Shaping a minibinder against an Arm DNA-binding domain

The target is an Arm DNA-binding domain-containing protein from Bacteroidota: MMKSNQTLAILFWHRKSRVNKNGYAPIICRITIDGLEDEFWTAKKVHIDEWDIEDKRAVKGKDFKTVDSALDTIRVNLDAYFLVLRTQY

The starting design is a 90-residue minibinder: DIIARILARASKYLDEIATALEKAKTSKEYNKIAKSLDNVGALLDDISKSIEKAAKLGKNKKASPKELMIYELRLYVLEEIIEIYAEDLQ

Computed backbone of the complex, before any changes:
Amino acid sequence: MMKSNQTLAILFWHRKSRVNKNGYAPIICRITIDGLEDEFWTAKKVHIDEWDIEDKRAVKGKDFKTVDSALDTIRVNLDAYFLVLRTQY
Amino acid sequence: DIIARILARASKYLDEIATALEKAKTSKEYNKIAKSLDNVGALLDDISKSIEKAAKLGKNKKASPKELMIYELRLYVLEEIIEIYAEDLQ
Repeated sequence: MMKSNQTLAILFWHRKSRVNKNGYAPIICRITIDGLEDEFWTAKKVHIDEWDIEDKRAVKGKDFKTVDSALDTIRVNLDAYFLVLRTQY
Repeated sequence: DIIARILARASKYLDEIATALEKAKTSKEYNKIAKSLDNVGALLDDISKSIEKAAKLGKNKKASPKELMIYELRLYVLEEIIEIYAEDLQ
């Protein structure tokens, strides 16, 4: 049973303050470990009408599955890296 | 160790951009290269910030486990982002 003070939270969110002329805005990933946060750009942009705020994923649009797959890959890799780091700290 | 690996991946990405530029013939190909050069700017900024943070953590021998973990996690994900940039170039 893992202790709660060494958990990783991953949140994808749509930075609509940076929307471009075509209505696309970047998807940002926030990582949190025990209250410490960092953010990075996922290298993906999604149209403001094509992001589901509640489910935190791309929906609609021609390529939404490709975007969601890329976000899933980032999540899987972060989880894997975190497990390795936990063995060291 | 991981910073050296990040630099190697960044170097490979730059080589791929150079190769793509040598082969480019269409507007679409040039636009991809222009976007890739913008990604280089973001990448260099991230690498610079990572080195600065490494210097700060190395000087502070009392850095907490969670500070070290989130720093190293960010470095691992920087490698992932470089791979996404390289895929988008192709």

The binder's third helix lies across target strands carrying I31, I33, F40 and W41, and alongside a target helix carrying L78, Y81, F82 and L85. All structures here are computed, and each verdict reflects how a predicted interface scores, with no affinity measured. Every mutation is in the binder, and each candidate is made from and compared with the working design, the best so far.

We begin with K35N, N39D and Y76K. Binder K35 has no steady contact, N39 grazes target W41, and Y76 rests on target Y81 and L85. This candidate ranks better and becomes the working design. D39 now lies against target W41 and forms a salt bridge with target K45, while K76 keeps only the Y81 contact. Neighbouring residues of the second helix also engage, so recruiting that helix may explain the gain.

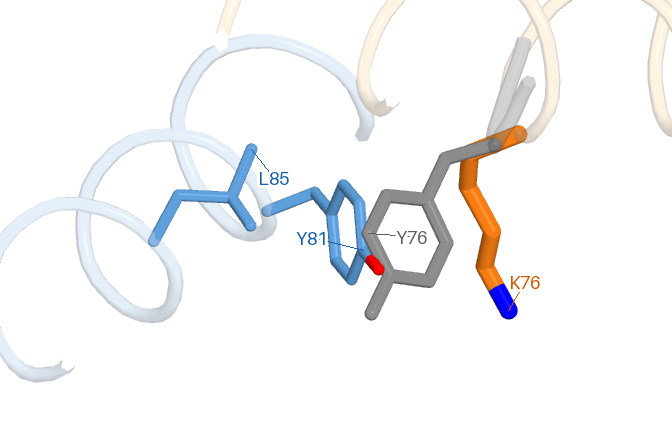
Y76K beside target Y81 and L85, with the old side chain gray, the new one orange and target residues blue. In every panel, a dashed line is a polar contact in that particular model; the discussion ignores those that don't recur across predictions.

Next come E67S, E72H, R74L and I81V. The glutamates touch target L36, L85 and Y89, R74 pairs with target D38, and I81 meets target T42, A43 and I74. The result is predicted to bind far more weakly. H72 preserves its contacts, but S67 and V81 reach less far, and L74 cannot form the salt bridge. Leaving the target's aspartate beside a leucine is a plausible cost.

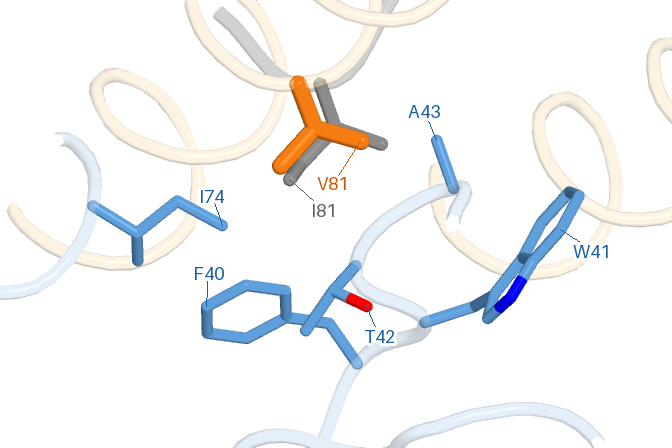
I81V with target F40, W41, T42, A43 and I74.

Now consider A42F, D45E, I70L and D88E. Binder A42 touches target W41, D45 has no steady partner, I70 lies on target I31, I33 and L36 through D38, and D88 pairs with target K44. The candidate is superior by the score, and we keep all four mutations. F42 spreads across target R18, P26, W41 and K45, and the longer E45 reaches target R18. L70 and E88 retain their partners, so the added aromatic surface and salt bridge are the likeliest contributors.

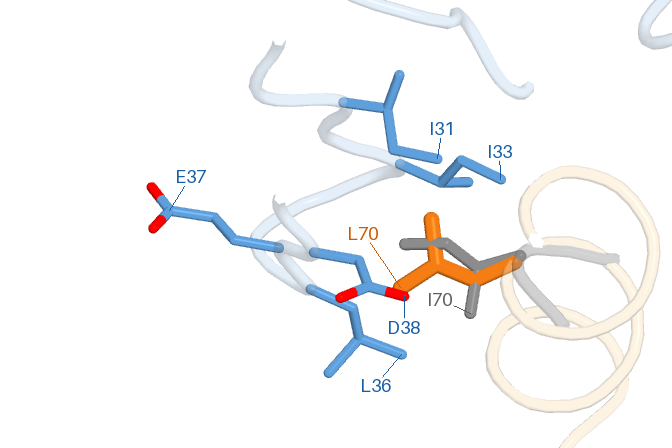
I70L with target I31, I33, L36, E37 and D38.

L68K and V77A alter a leucine on target Y89 and a valine on target F40 and L78. This pair is predicted to bind more tightly and joins the working design. Both new residues keep those partners, while binder I81 shifts onto target F40 and W41 and binder N35 hydrogen-bonds to target K45. Perhaps the smaller alanine lets the helix settle, though its effect is not isolated.

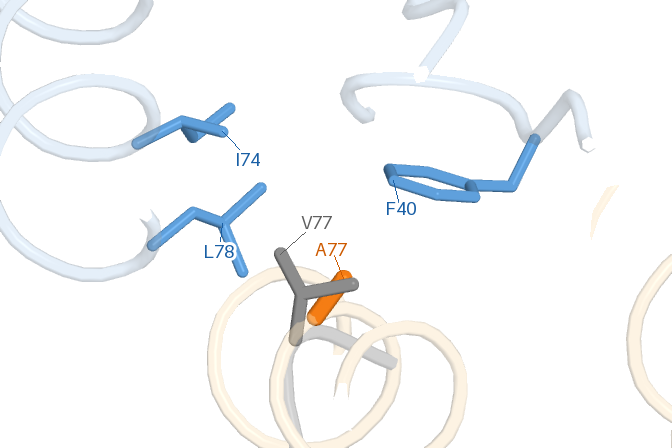
V77A with target F40, I74 and L78.

With M69F and E88K, we change a methionine nestled among target F82, L85, R86 and Y89, and a glutamate now only brushing target A43 and K44. The candidate ranks worse. F69 adds target I33, but nearby binder contacts slip, and K88 finds no steady partner. The rigid ring may fit less well, or the lysine may be repelled by target K44.

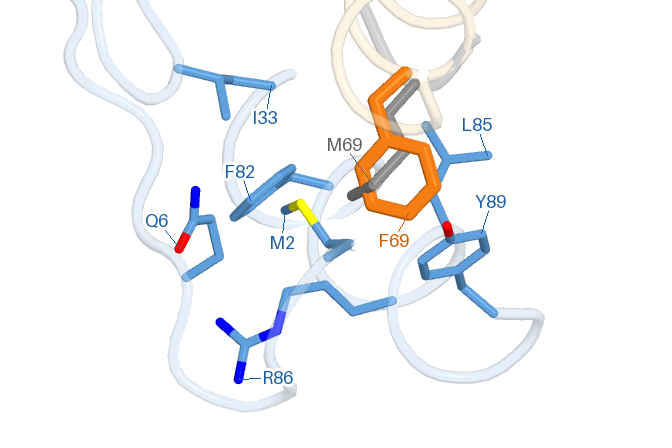
M69F with target I33, F82, L85, R86 and Y89.

Take E45A, D46E, P65A and M69E. Binder E45 pairs with target R18, D46 touches target F40 and the W41 backbone, P65 meets target Y89, and M69 occupies its largely hydrophobic patch. By the score, this is greatly inferior. E46 and A65 hold their contacts, but the R18 bridge disappears and E69 loses target F82 and R86. Putting a charge among nonpolar side chains probably adds to the penalty.

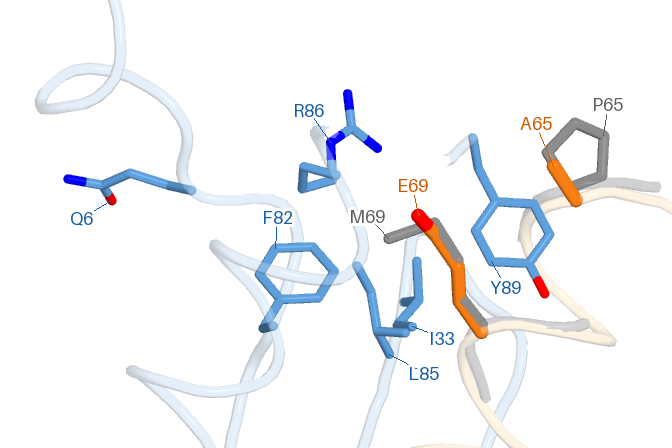
M69E and P65A with target F82, L85, R86 and Y89.

E45K, D46V, P65D and L70V revisit the partners of target R18, F40, W41 and Y89, along with the leucine over target I31 and I33. The candidate ranks much worse. K45 loses the bridge, V46 loses the backbone hydrogen bond, and V70 no longer reaches target E37. Binder F42 also leaves target R18 and K45, suggesting that the second helix loosens.

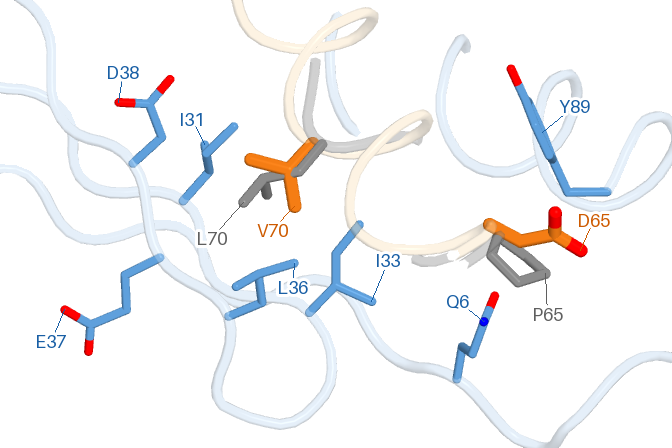
L70V and P65D with target I31, I33, L36, D38 and Y89.

In L43F and K66R, the leucine sits on target W41 and the lysine skims target I33, D34 and L36. The ranking is essentially unchanged, so the working design stays. F43 adds target A43, and R66 hydrogen-bonds to the target's D34 backbone. Contacts lost by binder L70, I81 and I84 may offset these additions.

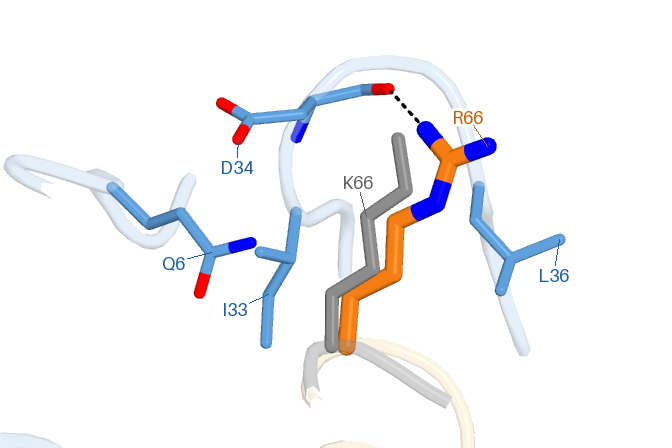
K66R with target I33, D34 and L36.

We turn to D39E, L43Q, E80D and E88V. Binder D39 and L43 share target W41, with D39 also bridging to target K45; E80 hydrogen-bonds to target N77, and E88 lies near target K44. Predicted binding is much weaker. E39 keeps the bridge, but D80 loses its hydrogen bond and V88 has no steady contact. The shortened acid and a polar glutamine against the tryptophan are both reasonable suspects.

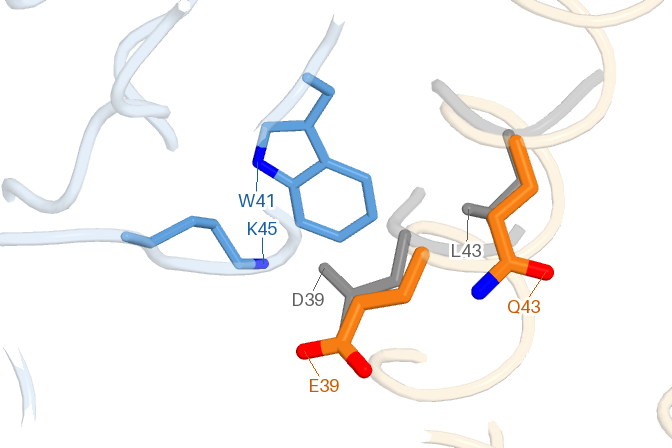
D39E and L43Q with target W41 and K45.

F42V, M69T and A77Q replace the ring over target R18, P26, W41 and K45, the methionine reaching target R86 and Y89, and the alanine on target F40 and L78. This candidate ranks far worse. V42 retains only W41, and T69 gains target I33 but gives up R86 and Y89. Both anchors cover less surface, which probably matters, and Q77 brings a polar group into a hydrophobic spot.

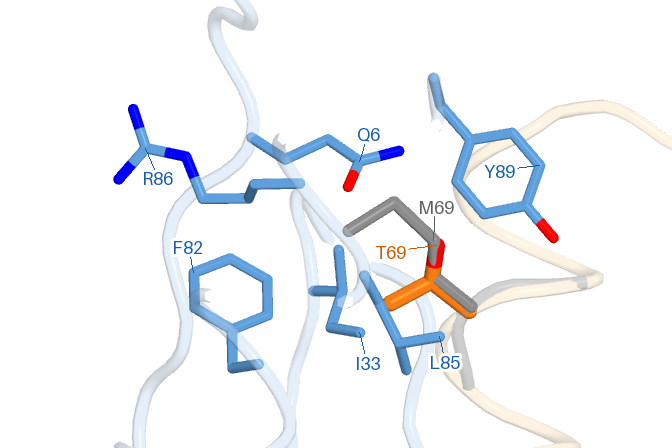
M69T with target I33, F82, L85, R86 and Y89.

What about E45Y and Y85E, which replace partners of target R18 and W41, respectively? They are inferior by the score. Y45 makes no steady contact, while E85 leaves the tryptophan for target A43 and a salt bridge with target K44. That new bridge apparently does not repay the losses.

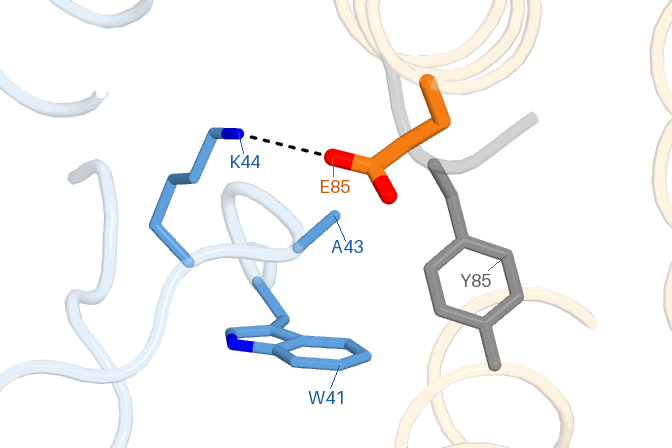
Y85E with target W41, A43 and K44.

N31F, D46E and Y85V involve a hydrogen bond to target K21, the acid by target F40 and W41, and the tyrosine on W41. The candidate comes out about level and is not adopted. F31 loses its partner, E46 preserves the backbone hydrogen bond, and V85 touches target W41 and A43. These positions seem to allow some latitude, which makes D46E an unlikely cause of the earlier drop.

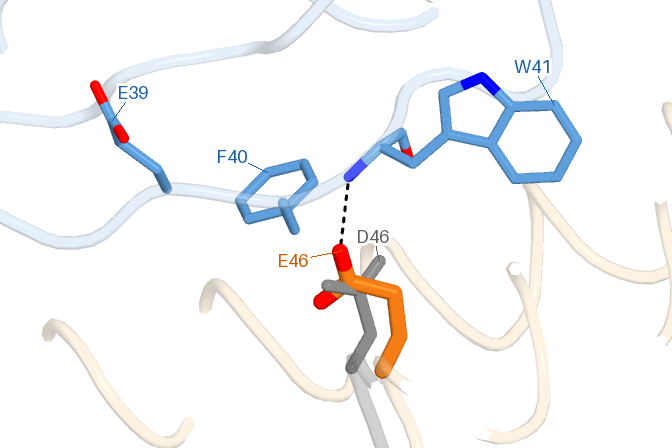
D46E with target E39, F40 and W41.

L43Y and E67M change residues resting on target W41 and L36, respectively. The pair is predicted to bind much more weakly. Each replacement only grazes its partner, and binder I81 also loses target W41. Since phenylalanine was tolerated at 43, the tyrosine hydroxyl may be awkward, but the contacts do not fully explain so large a fall.

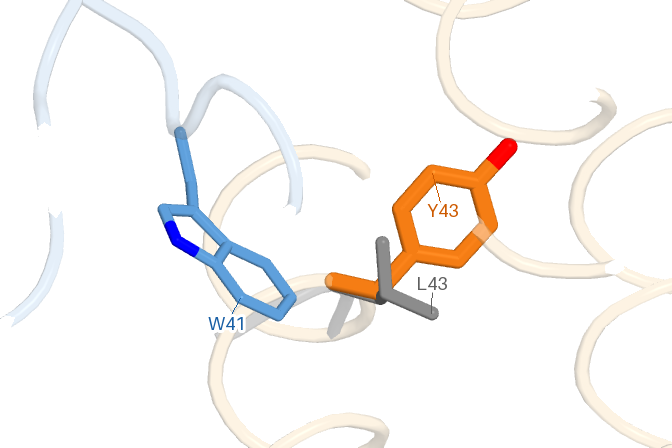
L43Y with target W41.

Next are D38F, L43Y, M69H and L73F. Binder D38 bridges to target K45, L43 touches target W41, M69 sits by target F82 and L85, and L73 meets target L8, Y81, F82 and L85. The score marks this as far inferior. F38 trades its bridge for target N20, and H69 hydrogen-bonds to target Q6 while keeping only Y89 of its old partners. F73 touches more of the target, but seemingly cannot make up for these losses.

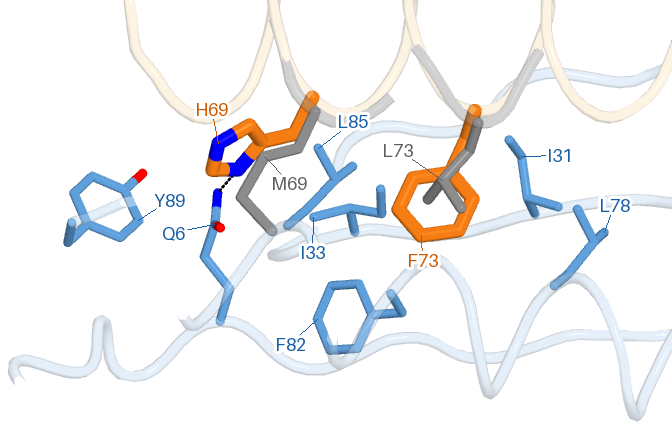
L73F and M69H with target Q6, I31, I33, L78, F82, L85 and Y89.

F42Y and L70Y put tyrosines in place of the ring by target R18 and W41 and the leucine over target I31 and I33. The candidate ranks much worse. Both keep their partners, and Y70 adds hydrogen bonds to the target backbone. Yet binder E45 loses target R18, and binder L73 loses target L8 and Y81, so the extra bulk may displace neighbours.

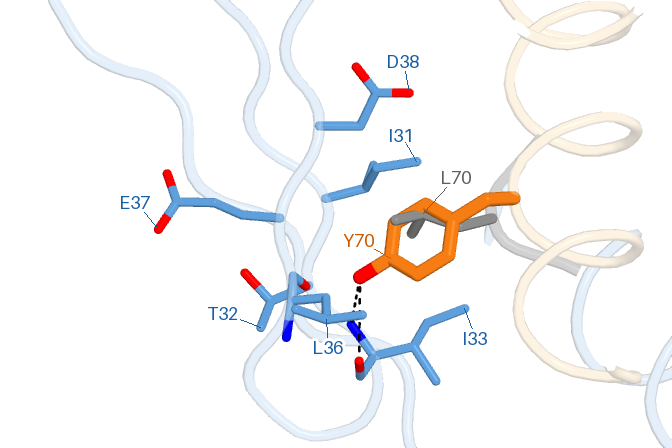
L70Y with target I31, I33, L36, E37 and D38.

N35S and L73Y alter the hydrogen bond to target K45 and the leucine among target L8, Y81, F82 and L85. Binding is predicted to be weaker. S35 scarcely reaches the lysine, while Y73 adds target I31, I33 and L78. Binder P65, A77 and I81 each lose a contact, consistent with a large ring shifting the helix.

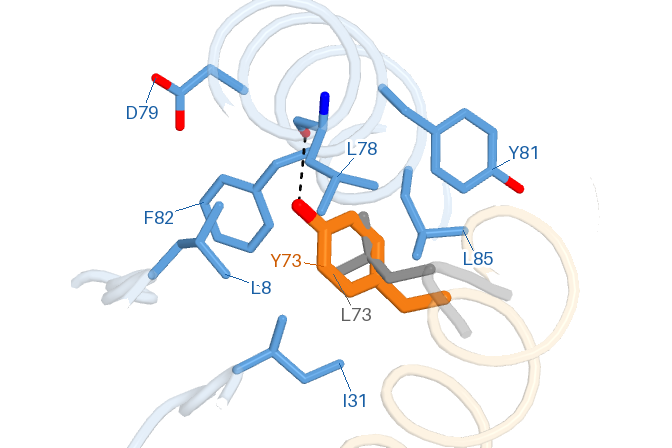
L73Y with target L8, I31, L78, Y81, F82 and L85.

Now we try L43E, E45N, R74F and A77G. The original residues touch target W41, bridge to target R18, bridge to target D38, and rest on target F40 and L78, respectively. The outcome is greatly inferior by the score. Both bridges go, although binder D38 picks up target R18, and E43 and G77 make only glancing contact. Glycine may also destabilize the helix.

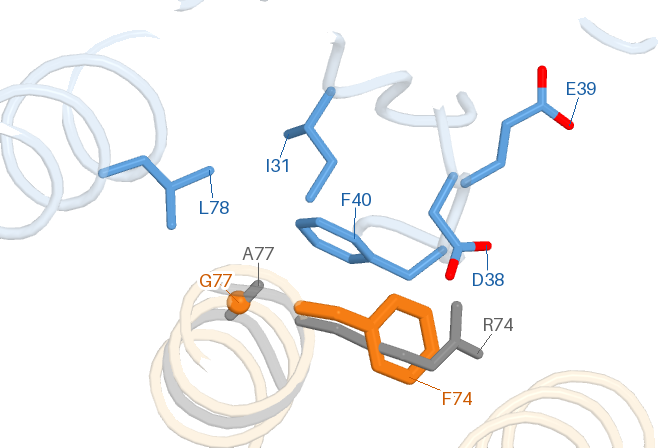
R74F and A77G with target D38, E39, F40 and L78.

L43F, L70W and R74V change the leucines on target W41 and I33, and the arginine holding target D38 and the E39 backbone. This candidate ranks worse. W70 reaches target L8 and T32 and hydrogen-bonds to target D38, while V74 loses the arginine's polar interactions. With L43F tolerated earlier, suspicion falls on the bulky tryptophan and the missing charge.

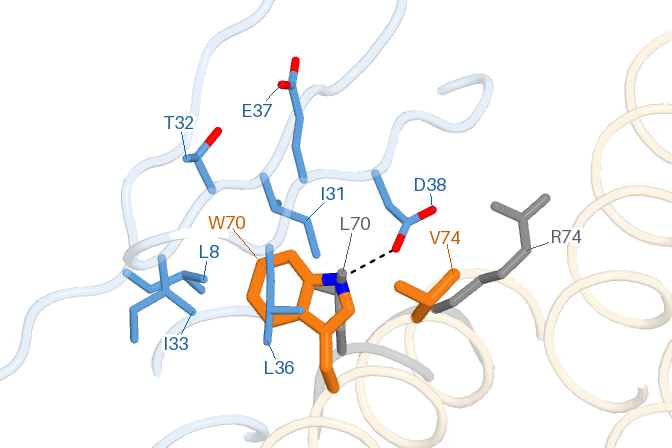
L70W and R74V with target L8, I31, T32, I33, L36 and D38.

Consider N31Y, L70F, L73F and E88F. Binder N31 hydrogen-bonds to target K21, the leucines lie between target I33 and L85, and E88 skims target K44. The candidate is predicted to bind more weakly. Y31 and F88 lean on those lysines, F70 keeps its partners, and F73 gains some. However, binder P65 loses target Y89 and binder M69 loses target F82, again suggesting crowding.

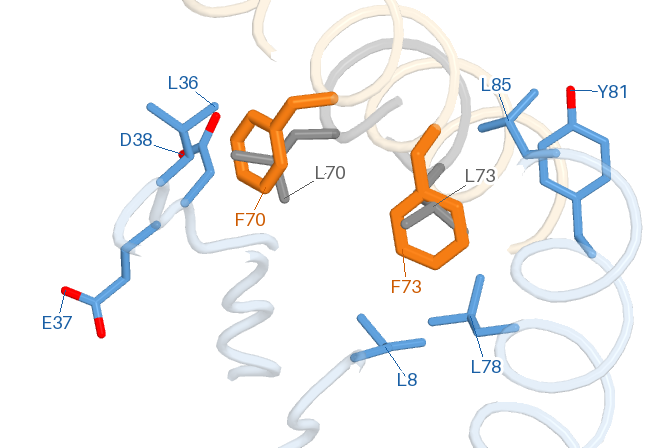
L73F and L70F with target L8, L36, D38, L78, Y81 and L85.

The best design overall carries K35N, N39D, A42F, D45E, L68K, I70L, Y76K, V77A and D88E. It ranks far better than the start, with a confidently predicted interface: DIIARILARASKYLDEIATALEKAKTSKEYNKIANSLDDVGFLLEDISKSIEKAAKLGKNKKASPKEKMLYELRLKALEEIIEIYAEELQ

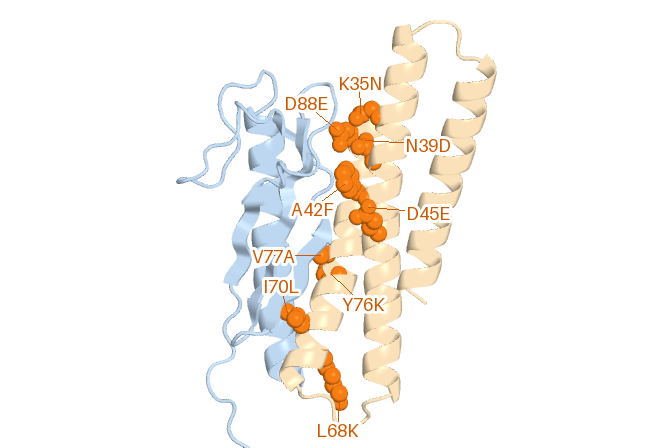
The final complex, target pale blue and binder pale orange, with side chains that differ from the start as orange spheres.

So what does this target want? Mutations always came in groups, so single-position preferences remain inferences. On the binder's third helix, the predictions favor moderate nonpolar side chains: M69 against target F82 and L85, L70 over target I31 and I33, L73 by target L8 and Y81, a small A77 on target F40 and L78, and I81 on target F40 and W41. On the second helix, they favor phenylalanine at 42 and leucine or phenylalanine at 43, both against target W41.

Around this core, they favor complementary polar groups: binder D38 and D39 for target K45, E45 for target R18, an acid at 46 for the target's W41 backbone, K53 and R74 for target D38, and E80 for target N77. They argue against aromatic rings at 70 and 73, polar residues at 43 and 69, and giving up the charges at 45 and 74, even when a replacement touches more of the target.